Refining a nanobody against a chagasin domain protein

The target is the proteinase inhibitor I42 chagasin domain-containing protein from Methylococcaceae.

Target sequence: MRLSENDSGKTVEINASNELELILPGKSTTGYVWEVSSLDLNILELSETRFIASDKAIGAGGIEIIKLHPIATGKSKVKLIFHKPFEKNELPLKTFEVTVIIKETVMNK

Starting nanobody, numbered sequentially along the chain: EVQLVESGGGLVQAGESLRLSCAASGSKISFFTAGWYRQPPGKQREGVAAIASNGLTFYAESVKGRFAISKANAKNTVYLQMNSLRPEDTAVYYCKVRFLDNDYWGQGTQVTVSS

The predicted pose of the binder on its target:
Amino acid sequence: MRLSENDSGKTVEINASNELELILPGKSTTGYVWEVSSLDLNILELSETRFIASDKAIGAGGIEIIKLHPIATGKSKVKLIFHKPFEKNELPLKTFEVTVIIKETVMNK
Amino acid sequence: EVQLVESGGGLVQAGESLRLSCAASGSKISFFTAGWYRQPPGKQREGVAAIASNGLTFYAESVKGRFAISKANAKNTVYLQMNSLRPEDTAVYYCKVRFLDNDYWGQGTQVTVSS
């Protein structure tokens, strides 16, 4: 399942066999990065993060991809902040939040 | 609990190099932002370098081109390669990791650069 910034605030349901991808807008030259601030590590694990630039020109935009892998059935709130790594005590520029419900994969009905 | 242990500090002459290491336990640092901060004598702590979970690196202007941050996920360790050291780089260097909205700090390692 793939989510974008517009999916923030939603509750989503996936099978334990599915991966969750968060595709969020970012800019490599601004000093801002998406960082996971809340996750239930008994339910979900972070399996990959990467940044894909849209252009190598100065000030180029891109996307940050965050992949989450279910490791148990259950419910996890997932929160991310868009912030600068060196700044202290400042509010993040943006936030993203989703509630993820992981169900067992049902082979037959 | 997250624990950080710095090593690699010491006394060197100007123009020499040092490599600092920060070994983490209690969590995998590959998924979170890690960084190095320093506190020069009589001054406030300042950011030096950071590496985000996605591999992007950030540097203070005073160290760009001389310092390089990296990580070894298999060893759960963050490194700071410090080249062309100057007396003004003399400071206590601290490792920091942000893990699920909490900051964790190492105890610091002294770097002294003599002229």
């Amino acid at each position: 399942m793939r989510l974008s910034e517009n999916d923030s605030g939603k509750t989503v349901e996936i099978n334990a066999s599915n991966e969750l991808e968060l595709i969020l807008p970012g800019k490599s030259t601004t000093g801002y990065v998406w960082e996971v601030s809340s996750l239930d590590l008994n339910i979900l694990e972070l399996s990959e993060t990467r940044f894909i630039a849209s252009d190598k020109a100065i000030g180029a935009g891109g996307i940050e991809i965050i992949k989450l892998h279910p490791i148990a059935t259950g419910k996890s709130k997932v929160k991310l902040i868009f912030h600068k790594p060196f700044e202290k005590n400042e509010l993040p520029l943006k936030t993203f939040e989703v509630t993820v419900i992981i169900k067992e994969t049902v082979m037959n009905k | 609990e997250v624990q950080l242990v710095e090593s690699g500090g010491g006394l060197v002459q100007a123009g020499e190099s040092l490599r600092l290491s920060c070994a983490a336990s209690g969590s995998k640092i590959s998924f979170f932002t890690a960084g190095w901060y320093r506190q020069p004598p009589g001054k406030q702590r300042e950011g030096v370098a950071a590496i985000a979970s996605n591999g992007l690196t950030f540097y203070a202007e005073s160290v760009k081109g001389r310092f390089a941050i990296s990580k070894a996920n298999a060893k759960n360790t963050v490194y700071l390669q410090m080249n062309s050291l100057r007396p003004e780089d003399t400071a206590v260097y601290y490792c920091k990791v942000r893990f699920l909205d909490n900051d964790y700090w190492g105890q610091g390692t002294q770097v002294t650069v003599s002229s």

All structures and binding changes here come from a model's predictions for each variant, not from measurements.

The first candidate combines F31Y in CDR1 with F58K in CDR2. The binder's Phe31 rests on target Leu46 and Ser47, and its Phe58 on target Gly31, Val33 and Pro85. For this pair, the model expects binding to rise, and it becomes the baseline. Tyr31 extends the contact to target Glu48 and Thr49 and hydrogen bonds to the Ser47 backbone, while Lys58 shifts to target Phe86. A ring with a polar tip plausibly suits this strand's exposed backbone, though either substitution could supply the gain.

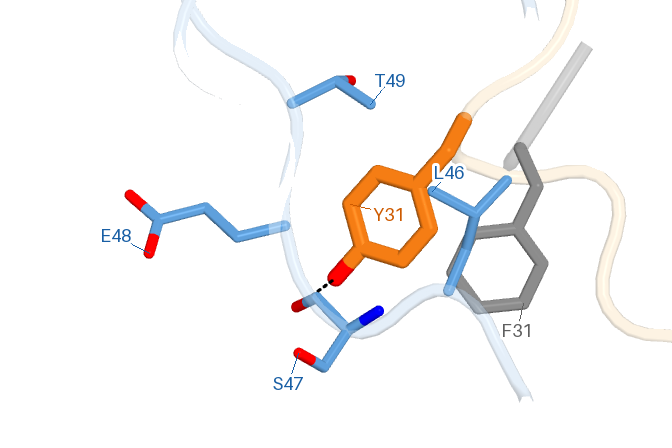
F31Y beside target Leu46, Ser47, Glu48 and Thr49, with the old side chain gray, the new one orange and target residues blue. Dashes in these pictures mark polar contacts in a single prediction; the text follows the consensus of the predictions, so the two can differ.

Next come I51L in CDR2 and R98Y in CDR3. The binder's Ile51 grazes target Phe86, and its Arg98 now only brushes target Glu35 and His83. These substitutions yield a tighter predicted binder, and both are carried forward. Leu51 remains peripheral, but Tyr98 settles against Glu35 and His83, and binder Asn54 gains a backbone hydrogen bond with target Phe51. A flat ring may cover these strands better than a flexible arginine, although its effect is not isolated.

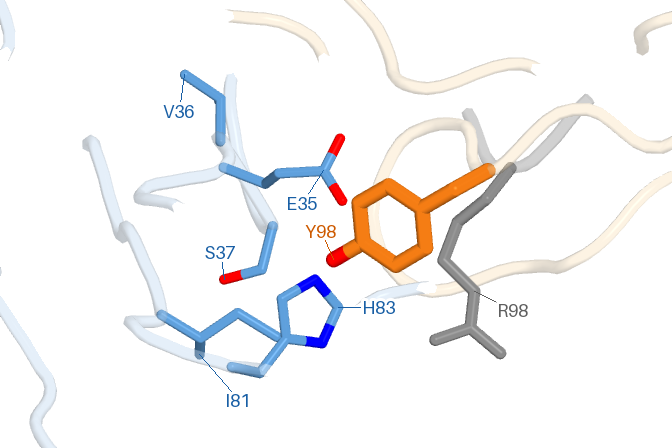
R98Y with target Glu35, Val36, Ser37, Ile81 and His83.

Y31L and Y98R replace the binder's tyrosines on the target's Leu46 to Thr49 stretch and on its Glu35 and His83. In the model, this appears to impair binding severely, so the baseline stays. Leu31 reaches only Leu46 and loses the hydrogen bond, while Arg98 makes glancing contacts. Giving up two broad rings probably leaves both patches poorly covered.

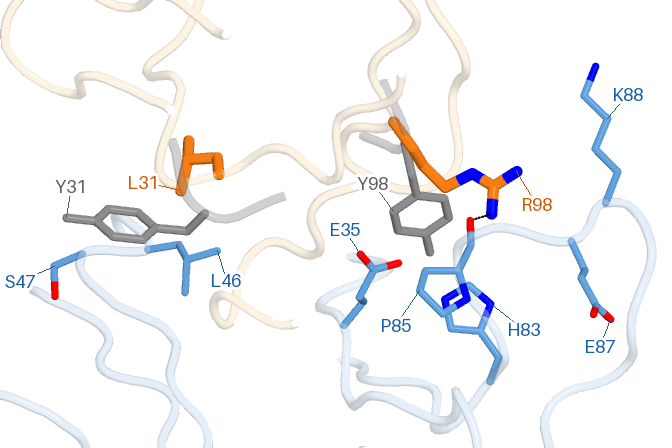
Y31L and Y98R with target Glu35, Leu46, Ser47, His83 and Pro85.

D101E and D103E lengthen two acidic residues in CDR3. Binder Asp101 touches target Ser37, while Asp103 has no lasting partner. This candidate is predicted to bind more loosely and is set aside. The glutamates keep the same pattern, so local contacts do not explain the decline, though binder Asn54 loses its backbone bond to target Phe51.

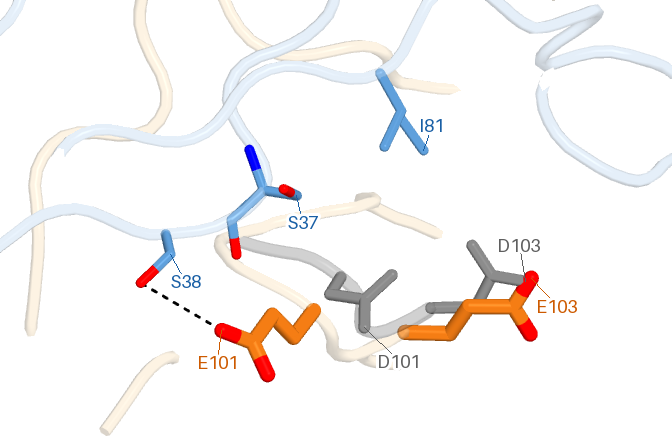
D101E and D103E near target Ser37, Ser38 and Ile81.

Another candidate pairs Y31L, at the binder's contact with target Leu46 to Thr49, with D101E, at its contact with target Ser37. If these are made, the binder is expected to bind far worse, and neither is kept. Glu101 still meets Ser37, but Leu31 holds only Leu46, and neighboring binder Phe32 loses that same residue. Both candidates with Leu31 fall steeply, which casts suspicion on the leucine.

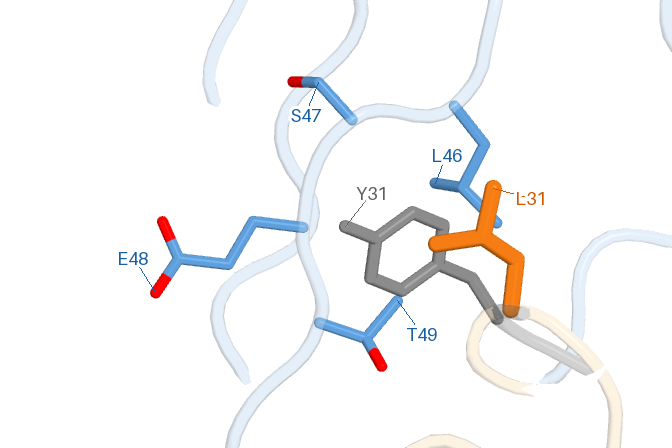
Y31L with target Leu46, Ser47, Glu48 and Thr49.

F32V and T33Q alter CDR1. Binder Phe32 leans on target Leu46, while Thr33 hydrogen bonds to target Glu35 through both backbone and side chain and touches Pro85 and Phe86. The model expects binding to fall sharply, leaving the baseline in place. Val32 seems too short to reach the target. Gln33 bonds to target His83 but gives up both Glu35 bonds, so the loop may be losing two supports at once.

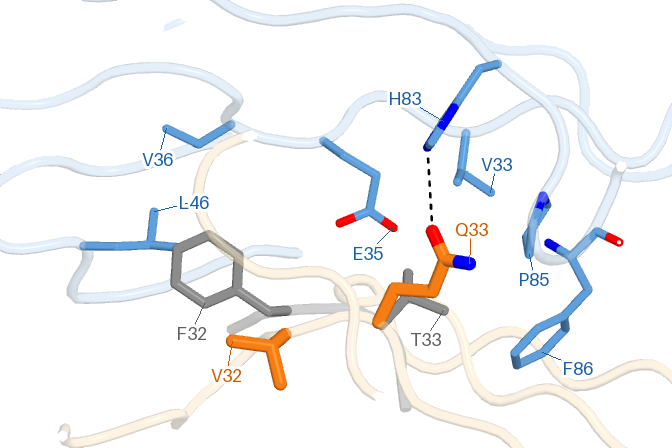
F32V and T33Q with target Glu35, Leu46, His83, Pro85 and Phe86.

Y31D changes the binder's ring on target Leu46 to Thr49, and K96T changes a CDR3 lysine that skims target Pro85. Together they yield a looser predicted binder and are dropped. Thr96 picks up target Phe86, but Asp31 retains only Leu46, and binder Thr33 loses its backbone bond to target Glu35. Aspartate offers little surface, and its charge may be unwelcome near target Glu48.

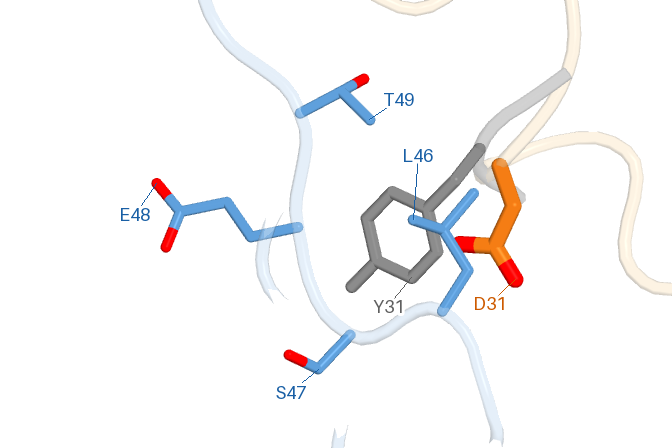
Y31D with target Leu46, Ser47, Glu48 and Thr49.

L51M and Y98M put methionine in place of binder Leu51, at the edge of target Phe86, and Tyr98, against target Glu35 and His83. Modeled together, they appear to impair binding, and the baseline stands. Met51 is as peripheral as before, while Met98 leaves Glu35 and only brushes target His83 and Pro85. A flexible hydrophobic chain seems a poor replacement for the ring.

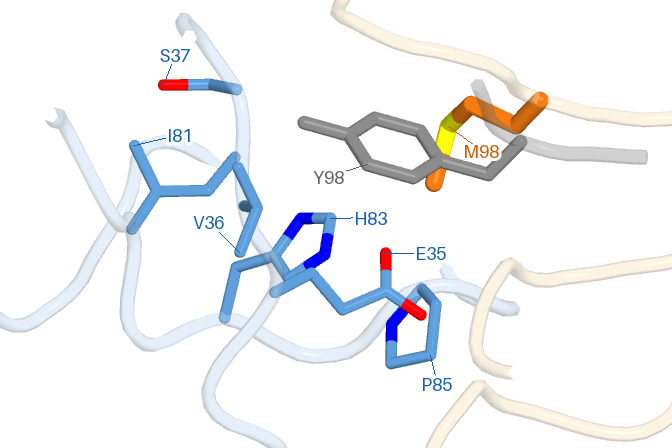
Y98M with target Glu35, Ile81, His83 and Pro85.

Y31H and T33E return to CDR1, where binder Tyr31 covers target Leu46 to Thr49 and Thr33 bonds to target Glu35. This candidate is predicted to bind more tightly and becomes the baseline. His31 keeps Leu46, Glu48 and Thr49 and now hydrogen bonds to Thr49, consistent with a preference for a polar ring. Glu33 preserves the backbone bond to Glu35 and adds a hydrogen bond to target His83, while binder Ser53 gains two bonds to Glu35. These may offset the repulsion between the two nearby glutamates, but neither substitution can be credited alone.

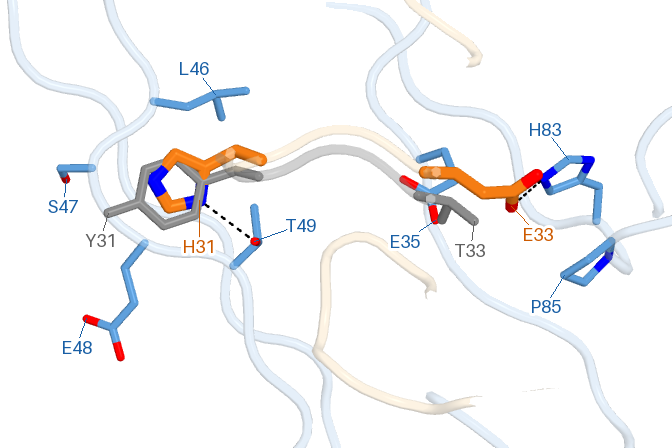
Y31H and T33E with target Glu35, Leu46, Glu48, Thr49, His83 and Pro85.

S53R and Y98N involve CDR2 and CDR3. Binder Ser53 hydrogen bonds with target Trp34, Glu35 and Thr49, and Tyr98 now lies on target Glu35, Ser37 and Ile81. With these substitutions, binding is expected to be far worse, and both are discarded. The model cannot place the binder reliably, so new contacts cannot be read. Arginine may be too large for the serine's niche, and asparagine lacks the tyrosine's ring.

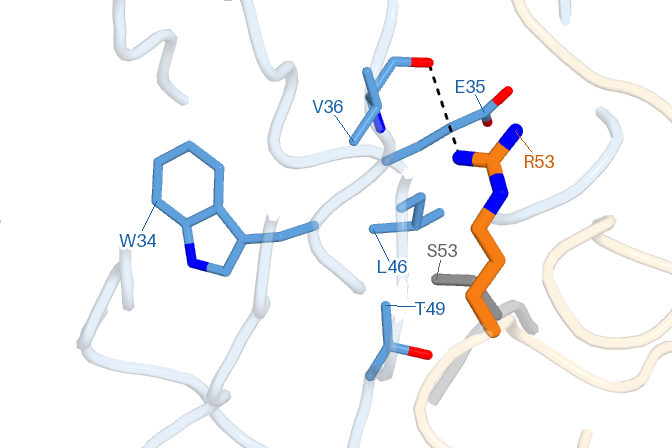
S53R with target Trp34, Glu35, Val36, Leu46 and Thr49.

N54H changes a binder asparagine that touches target Arg50 and Phe51 and bonds to Glu64, while Y98I changes the ring on target Glu35, Ser37 and Ile81. The model expects binding to drop steeply, so the baseline holds. His54 keeps the asparagine's contacts and adds target Val33, whereas Ile98 loses its footing altogether and binder Glu33 separates from Glu35. The branched isoleucine is the likelier cause.

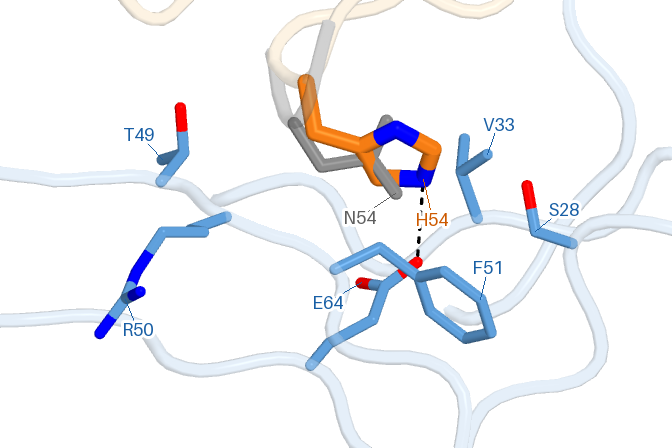
N54H with target Val33, Arg50, Phe51 and Glu64.

L56P and F99L replace binder Leu56, which sits against target Ser28 and Phe51, and Phe99, which meets target Leu41. They yield a much looser predicted binder and are not kept. Pro56 falls out of contact, and Leu99 only grazes Leu41. Both hydrophobic contacts probably depend on reach, and proline may also distort CDR2.

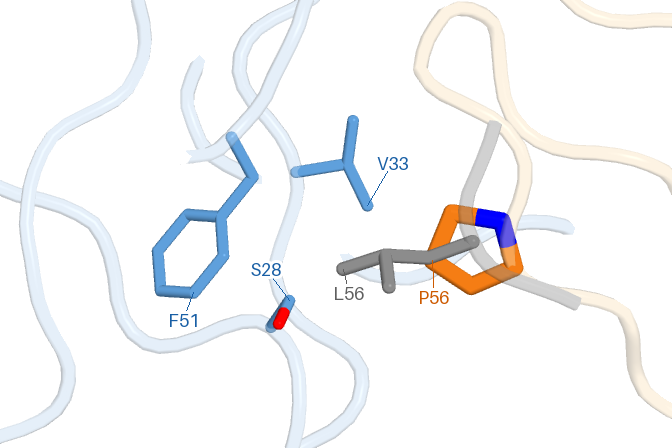
L56P with target Ser28, Val33 and Phe51.

S53K and L56Y enlarge binder Ser53, bonded to target Trp34, Glu35 and Thr49, and Leu56, beside target Ser28 and Phe51. In the model they appear to impair binding severely, and the baseline is unchanged. No dependable arrangement of the complex emerges. The similar result with Arg53 suggests that long, positive side chains do not fit here, though each comes with a second substitution.

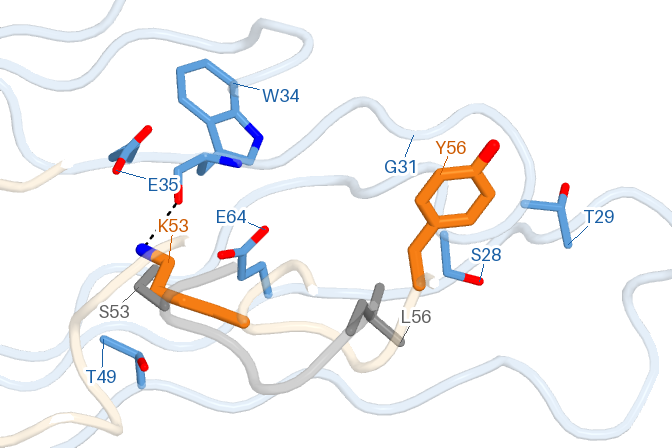
S53K and L56Y with target Ser28, Trp34, Glu35, Thr49 and Glu64.

H31L and Y98R exchange the binder's histidine on target Leu46, Glu48 and Thr49 and its tyrosine on target Glu35, Ser37 and Ile81. This candidate is predicted to bind far more loosely and is dropped. Leu31 touches only target Leu46 and Ser47, with no hydrogen bond. Arg98 does contact Glu35 and His83, and binder Lys58 gains a salt bridge to target Glu87, but these apparently cannot make up for the two rings.

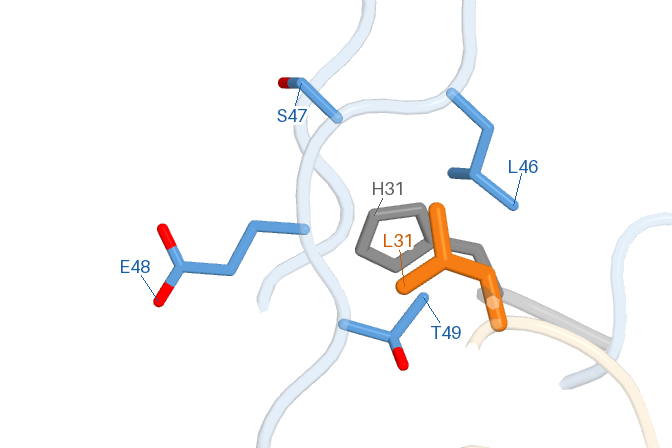
H31L with target Leu46, Ser47, Glu48 and Thr49.

E33T restores threonine where binder Glu33 bonds to target Glu35 and His83, and N54S shortens the residue on target Arg50, Phe51 and Glu64. If both are made, binding is expected to worsen, so the baseline stays. Thr33 bonds twice to Glu35 but lacks the His83 link. Ser54 forms a backbone bond with Phe51 but loses Arg50 and Glu64. Removing the repulsion between glutamates seems not to repay these losses.

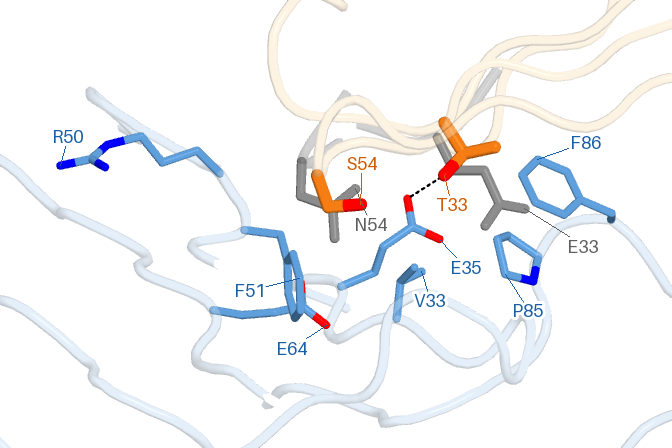
E33T and N54S with target Glu35, Arg50, Phe51, Glu64, Pro85 and Phe86.

F32V and K58V place valines where binder Phe32 touches target Leu46 and where Lys58 lies along target Phe86 and bonds to the Pro85 backbone. The model expects a large fall in binding, and neither is adopted. Val32 again loses contact, while Val58 keeps Phe86 without the hydrogen bond. Both Val32 candidates fare much worse, hinting that this position needs bulk.

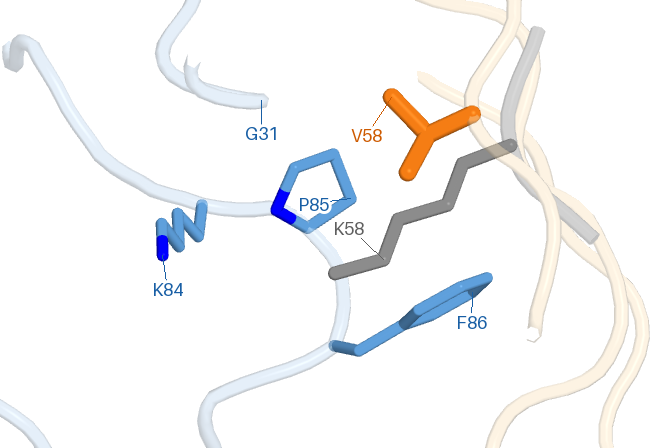
K58V with target Gly31, Lys84, Pro85 and Phe86.

K58F and Y98R restore two starting residues, replacing binder Lys58 at target Pro85 and Phe86 and Tyr98 at target Glu35, Ser37 and Ile81. The pair yields a looser predicted binder and is set aside. Phe58 returns to target Gly31, Val33 and Pro85, while Arg98 only skims Ile81 and His83. Binder His31 also loses target Thr49. The lysine's hydrogen bond and the tyrosine's broad contact may both be missed.

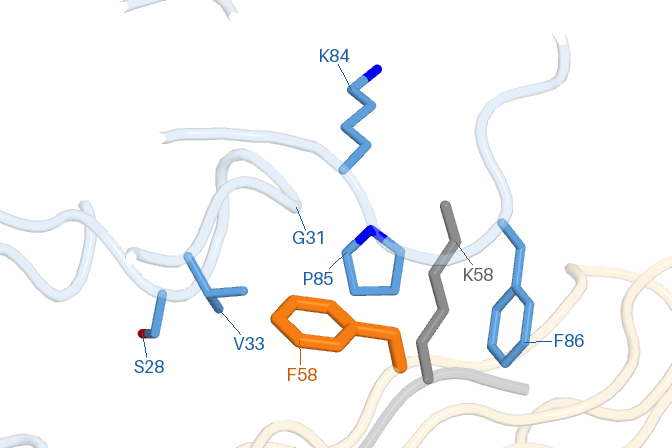
K58F with target Gly31, Val33, Pro85 and Phe86.

The best design overall carries F31H, T33E, I51L, F58K and R98Y. It is predicted to bind far better than the starting nanobody, with a confidently modeled interface.

Final sequence: EVQLVESGGGLVQAGESLRLSCAASGSKISHFEAGWYRQPPGKQREGVAALASNGLTKYAESVKGRFAISKANAKNTVYLQMNSLRPEDTAVYYCKVYFLDNDYWGQGTQVTVSS

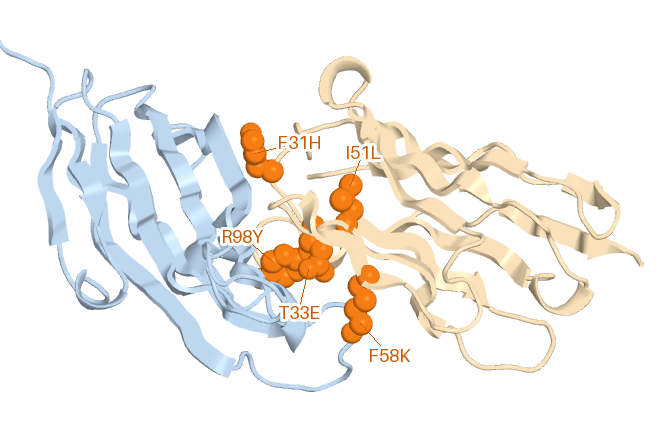
The whole final complex, with the target pale blue, the binder pale orange and side chains that differ from the start as orange spheres.

For this target, the predictions favor a polar ring, histidine or tyrosine, at binder position 31 along target Leu46 to Thr49, and tyrosine at 98 beside target Glu35. Around Glu35 they favor a small serine at 53 and a residue at 33 that keeps its backbone bond, with glutamate also reaching target His83. Binder Asn54 supplies a bond to target Glu64, and Lys58 one to the target's Pro85 backbone. Binder Phe32, Leu56 and Phe99 provide hydrophobic contact with target Leu46, Phe51 and Leu41, respectively.

The predictions disfavor leucine or aspartate at binder position 31, nonaromatic residues at 98, long positive side chains at 53, and less reach at 32, 56 or 99. Because every candidate changes two residues, these preferences are inferences, best supported where they recur, at positions 31 and 98.